User: What is the target?

Model: It is TsaE from Flavobacteriales, a protein that helps make the tRNA modification threonylcarbamoyladenosine.

User: Here is its sequence: MKIKFQLNQLSKVATNVLKNIEKNIVLISGEMGAGKTTLIKEVLKGLNVVDNISSPTFSIINEYKTSNDDIIYHIDLYRIKNINEIEGIGLFEYLESGNSCFIEWGDIIEEIIDSDFNKFIISKENDSRIIKKIK

And here is the starting 90-residue minibinder: MADYEEVTEQARNAVDNAREVLRGPNANDERFLKLALGRARVMLQELEKGEAEPDFDERVSPEQRAEYRRIMAELAEVIRRLEARLERLQ

Folding the sequences together gives this model.
Amino acid sequence: MKIKFQLNQLSKVATNVLKNIEKNIVLISGEMGAGKTTLIKEVLKGLNVVDNISSPTFSIINEYKTSNDDIIYHIDLYRIKNINEIEGIGLFEYLESGNSCFIEWGDIIEEIIDSDFNKFIISKENDSRIIKKIK
Amino acid sequence: MADYEEVTEQARNAVDNAREVLRGPNANDERFLKLALGRARVMLQELEKGEAEPDFDERVSPEQRAEYRRIMAELAEVIRRLEARLERLQ
């Protein structure tokens, strides 16, 4: 999969991303402002998310529930405050849960993930964007 | 300006976190070392992309540029230390 797009087309891009997901762990890489967060939110809409069950103890992991009672995690690794406290908030357990994980800044954690994963990269090209599935 | 302050804040946090991992209870935990390393590498790449922008020298003061490069040097240092620690665990 390789798609050139403008940021106002992320809903359509999300539809194509959904068709290309084969693993529960999905890494979304790209520079700041590339559209990663908005893309993930559009993908979550396509997965029929019905509520947001946020943990009050940390801000890097958002938990969502679908209409089928599946659990989905949205993880943003950019703003980790204290790495030594990650064990207490269970990051590694979320990665091993078997639930869907959508991870922004996934290059940060790629070498820790033991299972197979899908990886998408968003890059800038002039005034547009390109998204590619790498894995 | 806003991009400079946010990026340097997160990059400094990545340096501090790497140092805390290396001196703390998780210093021999490969998962924590790889997490700190991955974050430090991503922050260094973000700073390098910013420095490569054509208008970088126009957007930042000489003092801000010196700070920017000092943070990049600190990131390179902690990356080297994390890599060395991971190699010893093999």

Where do they meet?

Model: The target's site includes a loop from Tyr78 to Asn82, helical residues such as Ile83, Ile86, Ile108 and Ile109, and the loop residues Glu31, Met32 and Trp105. All structures and outcomes here are computed, not measured.

User: I'll name binder residues for replacement, then their partners on the target. Does Asn26→Ser with Lys34→Tyr and Met43→Trp sacrifice binding strength? Asn26 hydrogen-bonds to Asn84, Met43 touches Tyr78, and Lys34 touches Ile112 and hydrogen-bonds to Glu111's backbone.

Model: Yes, predicted strength falls, and the mutant has no reliable placement. The larger rings may fit poorly. The starting design remains the current lead until something beats it.

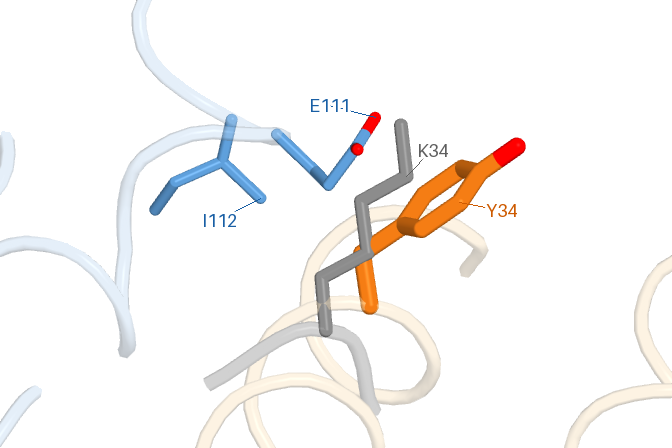
Lys34→Tyr beside target Glu111 and Ile112, with the old side chain gray, the new one orange and target residues blue. Here and below, any dashes link polar atoms that lie close in one sampled model; the text counts only contacts that most of the models share.

User: Do Glu6→Tyr, Val21→Asn and Lys34→His undermine the current lead? Glu6 forms a salt bridge with Arg79, Val21 touches Ile83, and Lys34 meets Glu111 and Ile112.

Model: Yes, severely, in the prediction. No dependable pose emerges. Losing the salt bridge may contribute, though no replacement is isolated.

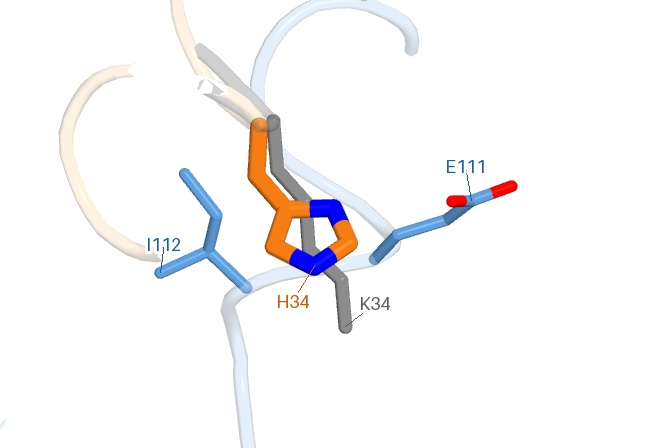
Lys34→His, overlaid on the earlier pose, near target Glu111 and Ile112.

User: What would you expect from Gln10→Tyr and Gly38→Asp? Gln10 rests against Tyr78 and Arg79, while Gly38 grazes Asp107 and Ile108.

Model: Expect much weaker binding, with uncertain placement. Aspartate may add unwelcome bulk and negative charge beside the target's Asp107.

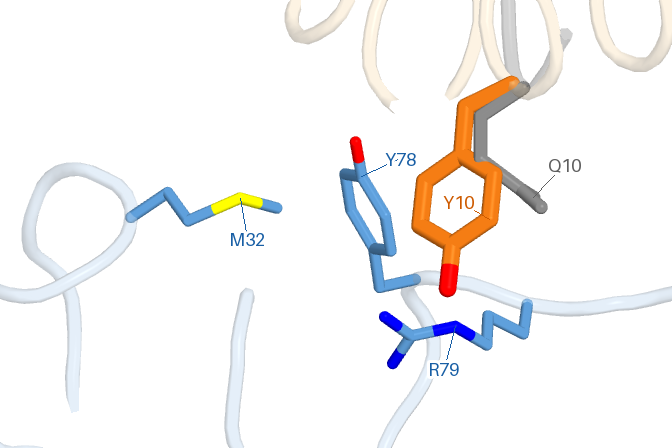
Gln10→Tyr, overlaid on the earlier pose, near target Tyr78 and Arg79.

User: Do Arg31→Met and Arg39→Met sacrifice strength? Arg31 touches Phe92 and Ile112, and Arg39 hydrogen-bonds to the backbone of Tyr78 and Ile80.

Model: No, predicted strength is roughly preserved, though neither replacement is kept. Met31 touches target Phe92, and Met39 meets Ile83 and Ile108. Nonpolar packing may offset the lost hydrogen bonds.

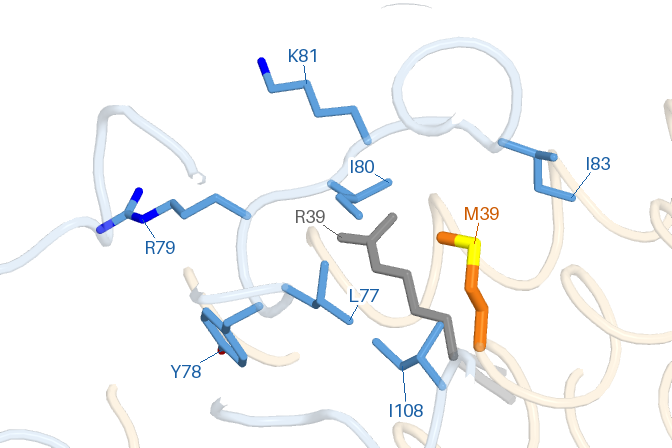
Arg39→Met among target Tyr78, Ile80, Ile83 and Ile108.

User: Do Leu35→Phe and Val42→Thr undermine the interface? Leu35 contacts Ile83, Ile86, Ile109 and Ile112, while Val42 contacts Trp105, Asp107 and Ile108.

Model: No, they are predicted to build on it, and this mutant becomes the current lead. Phe35 reaches the target's Ile80 through Ile83, plus Ile86, Ile108 and Ile109. Thr42 retains Trp105 and Ile108, and binder Arg31 gains a salt bridge to Glu87. The ring plausibly fills the isoleucine-lined hollow more fully, although threonine may also help.

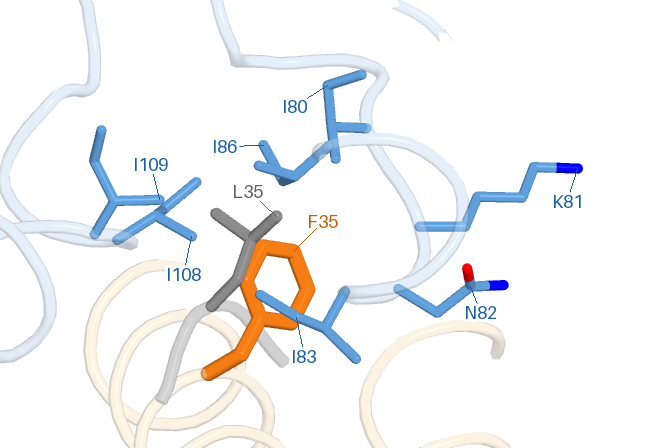
Leu35→Phe among target Ile80, Ile83, Ile86, Ile108 and Ile109.

User: What should I expect from Phe32→Val and Glu46→Lys? Phe32 leans on Ile83. Glu46 touches Glu31 and Trp105 and hydrogen-bonds to Met32's backbone.

Model: Expect far weaker binding, without a trustworthy pose. Lysine's side chain cannot accept a hydrogen bond as glutamate's does, and valine may cover less of the target.

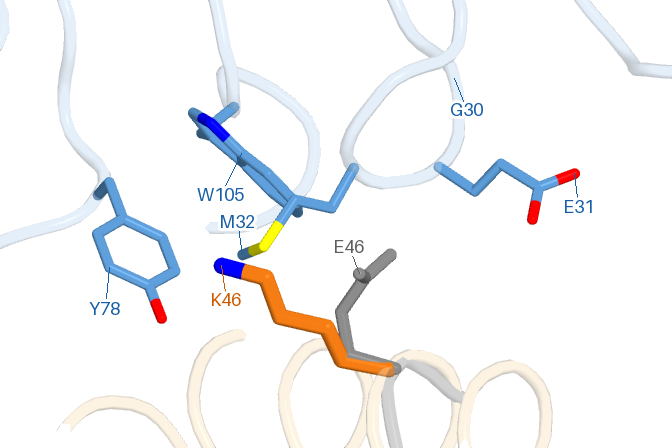
Glu46→Lys, overlaid on the earlier pose, near target Glu31, Met32 and Trp105.

User: Do Phe32→Met, Lys34→Leu and Phe35→Tyr cost strength? Phe32 touches Ile83, Lys34 meets Glu111 and Ile112, and Phe35 occupies the hollow.

Model: Yes, the predicted loss is large, and placement is unresolved. Tyrosine's hydroxyl could be costly to bury among isoleucines, but the other replacements cloud that reading.

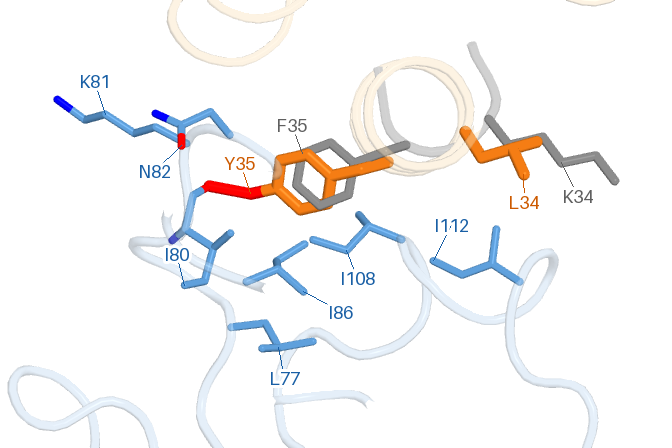
Phe35→Tyr and Lys34→Leu near target Ile80, Ile86, Ile108 and Ile112.

User: Do Phe32→Met, Phe35→Met and Glu46→Gln undermine the current lead? The old residues contact Ile83, the hollow and Met32's backbone, respectively.

Model: Yes, modelled binding suffers greatly, leaving no clear pose. Flexible methionines may substitute poorly for broad, rigid rings.

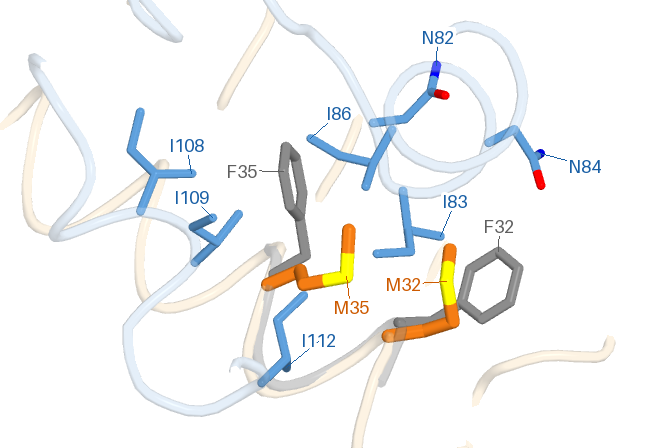
Phe35→Met and Phe32→Met, overlaid on the earlier pose, near target Ile83, Ile86 and Ile109.

User: What would Glu6→Lys, Gln10→Glu and Asn17→Asp do? Glu6 pairs with Arg79, Gln10 touches Tyr78, and Asn17 brushes Lys81 and Asn82.

Model: Expect much weaker binding. The new contacts are uncertain, but lysine would probably turn attraction to the target's Arg79 into repulsion.

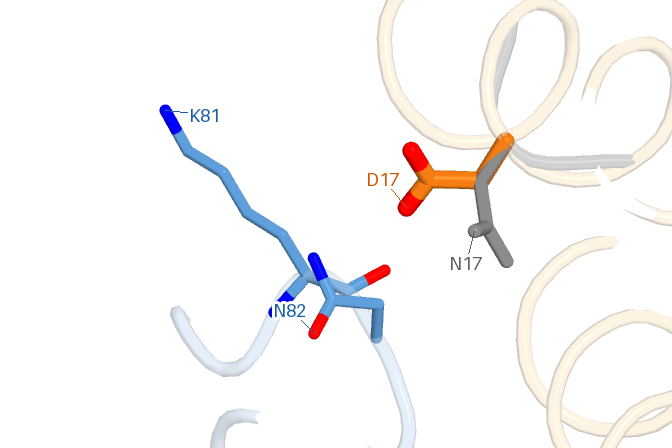
Asn17→Asp, overlaid on the earlier pose, beside target Lys81 and Asn82.

User: Do Leu47→Phe, Lys49→Phe and Asp57→Glu sacrifice strength? Only Lys49 has a consistent target partner, Glu31.

Model: No, predicted strength improves, and all three join the current lead. Phe49 lies against the same glutamate, while the other two still make no lasting contact. The contacts don't explain the gain.

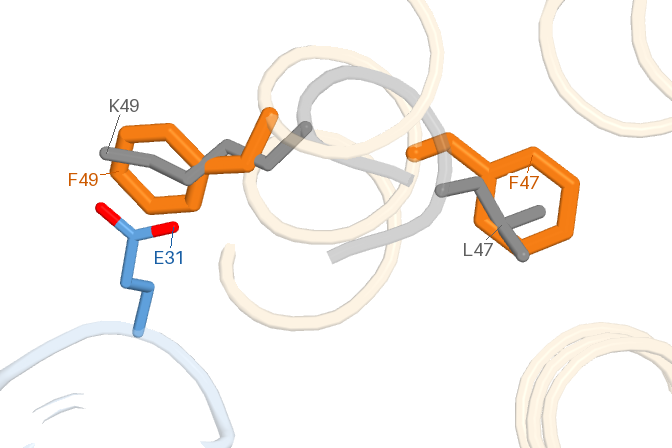
Lys49→Phe and Leu47→Phe, shown with target Glu31.

User: Do Asn13→Arg, Lys34→Met and Phe35→Ile undermine that design? Asn13 touches Lys81, Lys34 touches Ile112, and Phe35 sits in the hollow.

Model: Yes, predicted binding drops sharply, with no convincing placement. Isoleucine is hydrophobic, but its short, branched shape may lack the ring's reach.

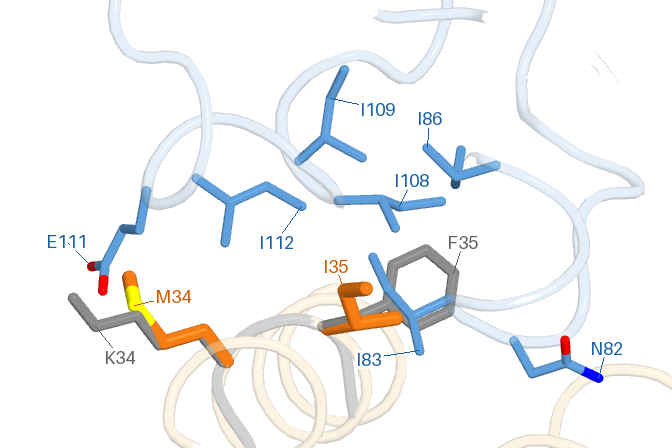
Phe35→Ile and Lys34→Met, overlaid on the earlier pose, near target Ile83, Ile108 and Ile112.

User: What would you expect from Phe32→Leu, Phe35→Gln and Glu46→Val? The rings contact Ile83 and the hollow, and Glu46 bonds to Met32's backbone.

Model: Expect far weaker binding and an unsettled pose. Glutamine probably suits the oily hollow poorly, and valine cannot make glutamate's hydrogen bond.

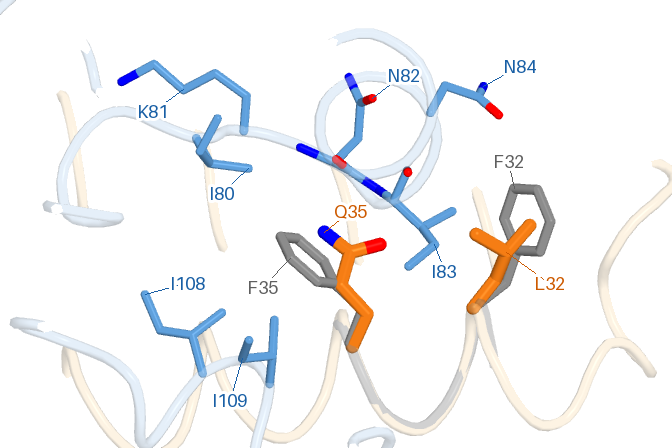
Phe35→Gln and Phe32→Leu, overlaid on the earlier pose, near target Ile80, Ile83 and Ile109.

User: Do Phe35→Leu, Thr42→Val and Phe49→Lys sacrifice strength? Phe35 fills the hollow, Thr42 touches Trp105 and Ile108, and Phe49 touches Glu31.

Model: Yes, restoring these starting residues brings a large predicted loss. Leu35 touches target Ile80, Ile83, Ile86 and Ile112 but misses Lys81, Asn82, Ile108 and Ile109. Val42 regains Asp107, and Lys49 only skims Glu31. Poorer filling of the hollow is a likely contributor.

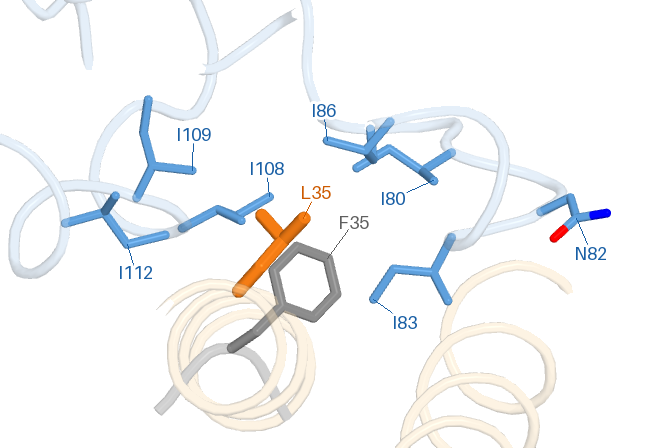
Phe35→Leu among target Ile80, Ile83, Ile86 and Ile112.

User: Do Gln10→Tyr, Phe32→Tyr and Phe35→Ser undermine the current lead? Gln10 touches Tyr78 and hydrogen-bonds to Lys81, while the rings contact Ile83 and the hollow.

Model: Yes, computed binding is much weaker, and the binder shifts. Tyr10 hydrogen-bonds to target Asp107, Tyr32 to Asn84, and Ser35 to Ile108's backbone. These new bonds apparently cannot repay the lost hydrophobic packing.

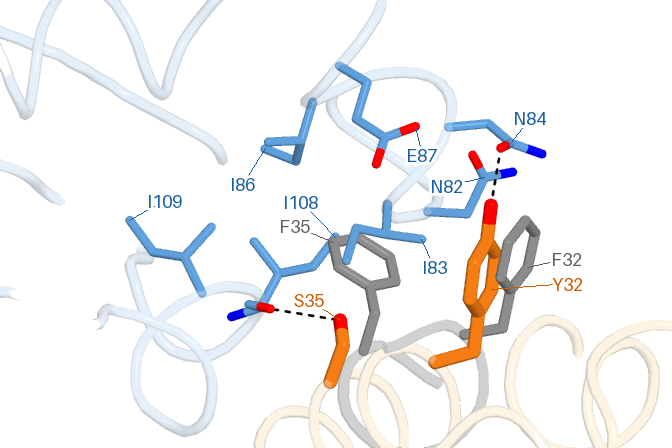
Phe35→Ser and Phe32→Tyr near target Ile83, Asn84 and Ile108.

User: What should Gln10→Met, Arg31→Phe and Arg39→Gln do? Gln10 contacts Tyr78 and Lys81, and Arg31 pairs with Glu87. Arg39 bonds to Ile80's backbone, close to positively charged Lys81.

Model: Expect weaker binding. Met10 retains target Tyr78, Phe31 meets Ile83, Phe92 and Ile112, and Gln39 bonds to the backbone of Ile80 and Lys81. Losing the salt bridge may outweigh the added packing.

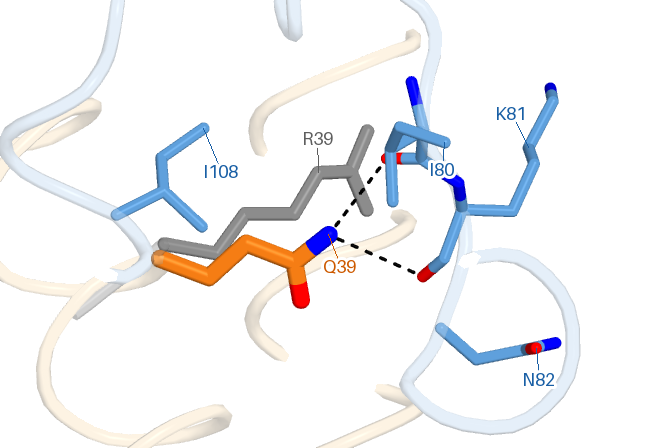
Arg39→Gln beside target Ile80 and Lys81.

User: Do Arg39→Glu and Arg41→Lys cost strength? Arg39 bonds to Ile80's backbone, and Arg41 hardly reaches Glu111.

Model: Yes, predicted strength falls steeply, and no reliable pose remains. Glutamate cannot donate hydrogen bonds to backbone carbonyls, and their oxygens may repel it.

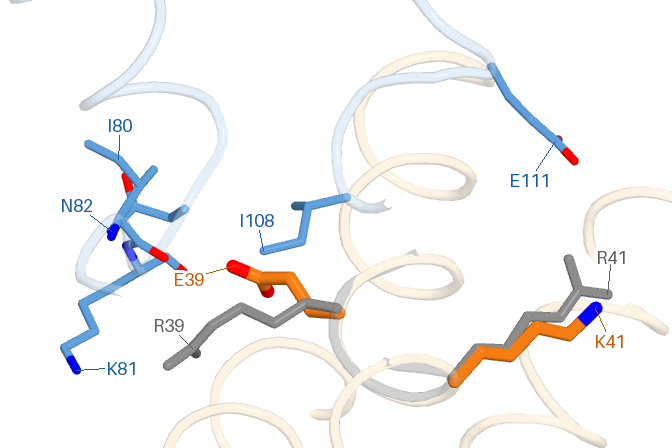
Arg39→Glu and Arg41→Lys, overlaid on the earlier pose, near target Ile80, Lys81 and Glu111.

User: Do Arg39→Lys, Val60→Leu and Ala73→Glu undermine the current lead? Arg39 contacts Ile80 and Lys81, while the others lack regular target partners.

Model: No, they are predicted to build on it, and all three are kept. Lys39 bonds to the backbone of target Tyr78 and Ile80, touches Ile108 and avoids arginine's close approach to Lys81. That may ease repulsion, though the other replacements could help indirectly.

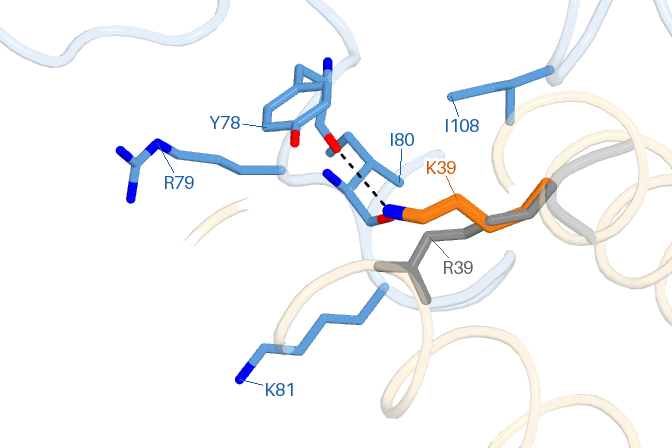
Arg39→Lys among target Tyr78, Ile80, Lys81 and Ile108.

User: What would you expect from Val7→Ile, Gln10→Arg and Glu46→Gly? Val7 grazes Tyr78, Gln10 touches Tyr78 and Arg79, and Glu46 contacts Glu31, Met32 and Trp105.

Model: Expect much weaker binding, with doubtful placement. Arginine may repel the target's Arg79, while glycine removes a hydrogen-bonding side chain and could loosen the binder's helix.

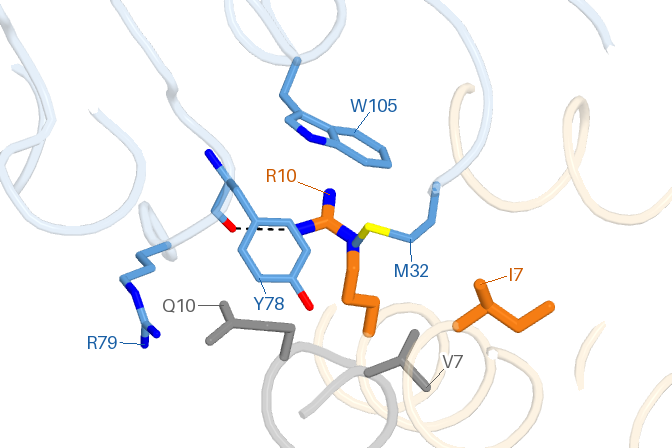
Gln10→Arg and Val7→Ile near target Met32, Tyr78, Arg79 and Trp105.

User: Which design comes out best?

Model: The one carrying Leu35→Phe, Arg39→Lys, Val42→Thr, Leu47→Phe, Lys49→Phe, Asp57→Glu, Val60→Leu and Ala73→Glu. Its interface is confidently modelled, and its predicted binding is far better than the starting design's.

Its sequence is: MADYEEVTEQARNAVDNAREVLRGPNANDERFLKFALGKARTMLQEFEFGEAEPDFEERLSPEQRAEYRRIMEELAEVIRRLEARLERLQ

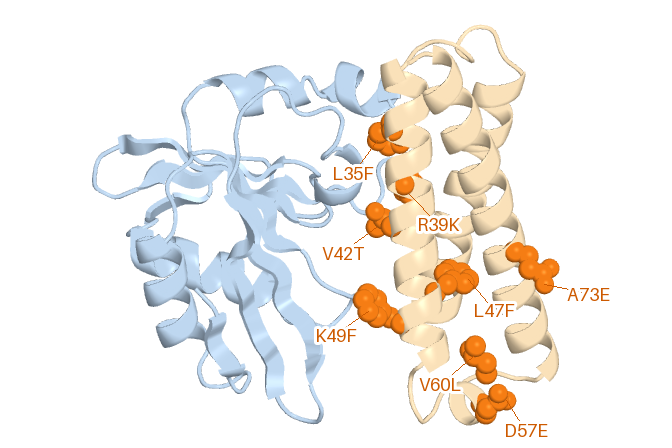
The final complex, with the target pale blue, the binder pale orange and side chains that differ from the start as orange spheres.

User: So what does this target want from a binder?

Model: The predictions favor an interface carried mainly by the binder's second helix, with Phe35 in the isoleucine hollow. Around it, they favor Lys39 donating hydrogen bonds to the target's loop backbone, Phe32 covering Ile83, compact Thr42 against Trp105 and Ile108, and Glu46 bonding to Met32's backbone. Binder Glu6 and Arg31 supply opposite charges for target Arg79 and Glu87.

Because replacements come in groups, each preference is an inference. Still, the predictions argue against smaller or more polar residues at binder position 35, reversing the charge at 6 or 39, and giving up the glutamate at 46.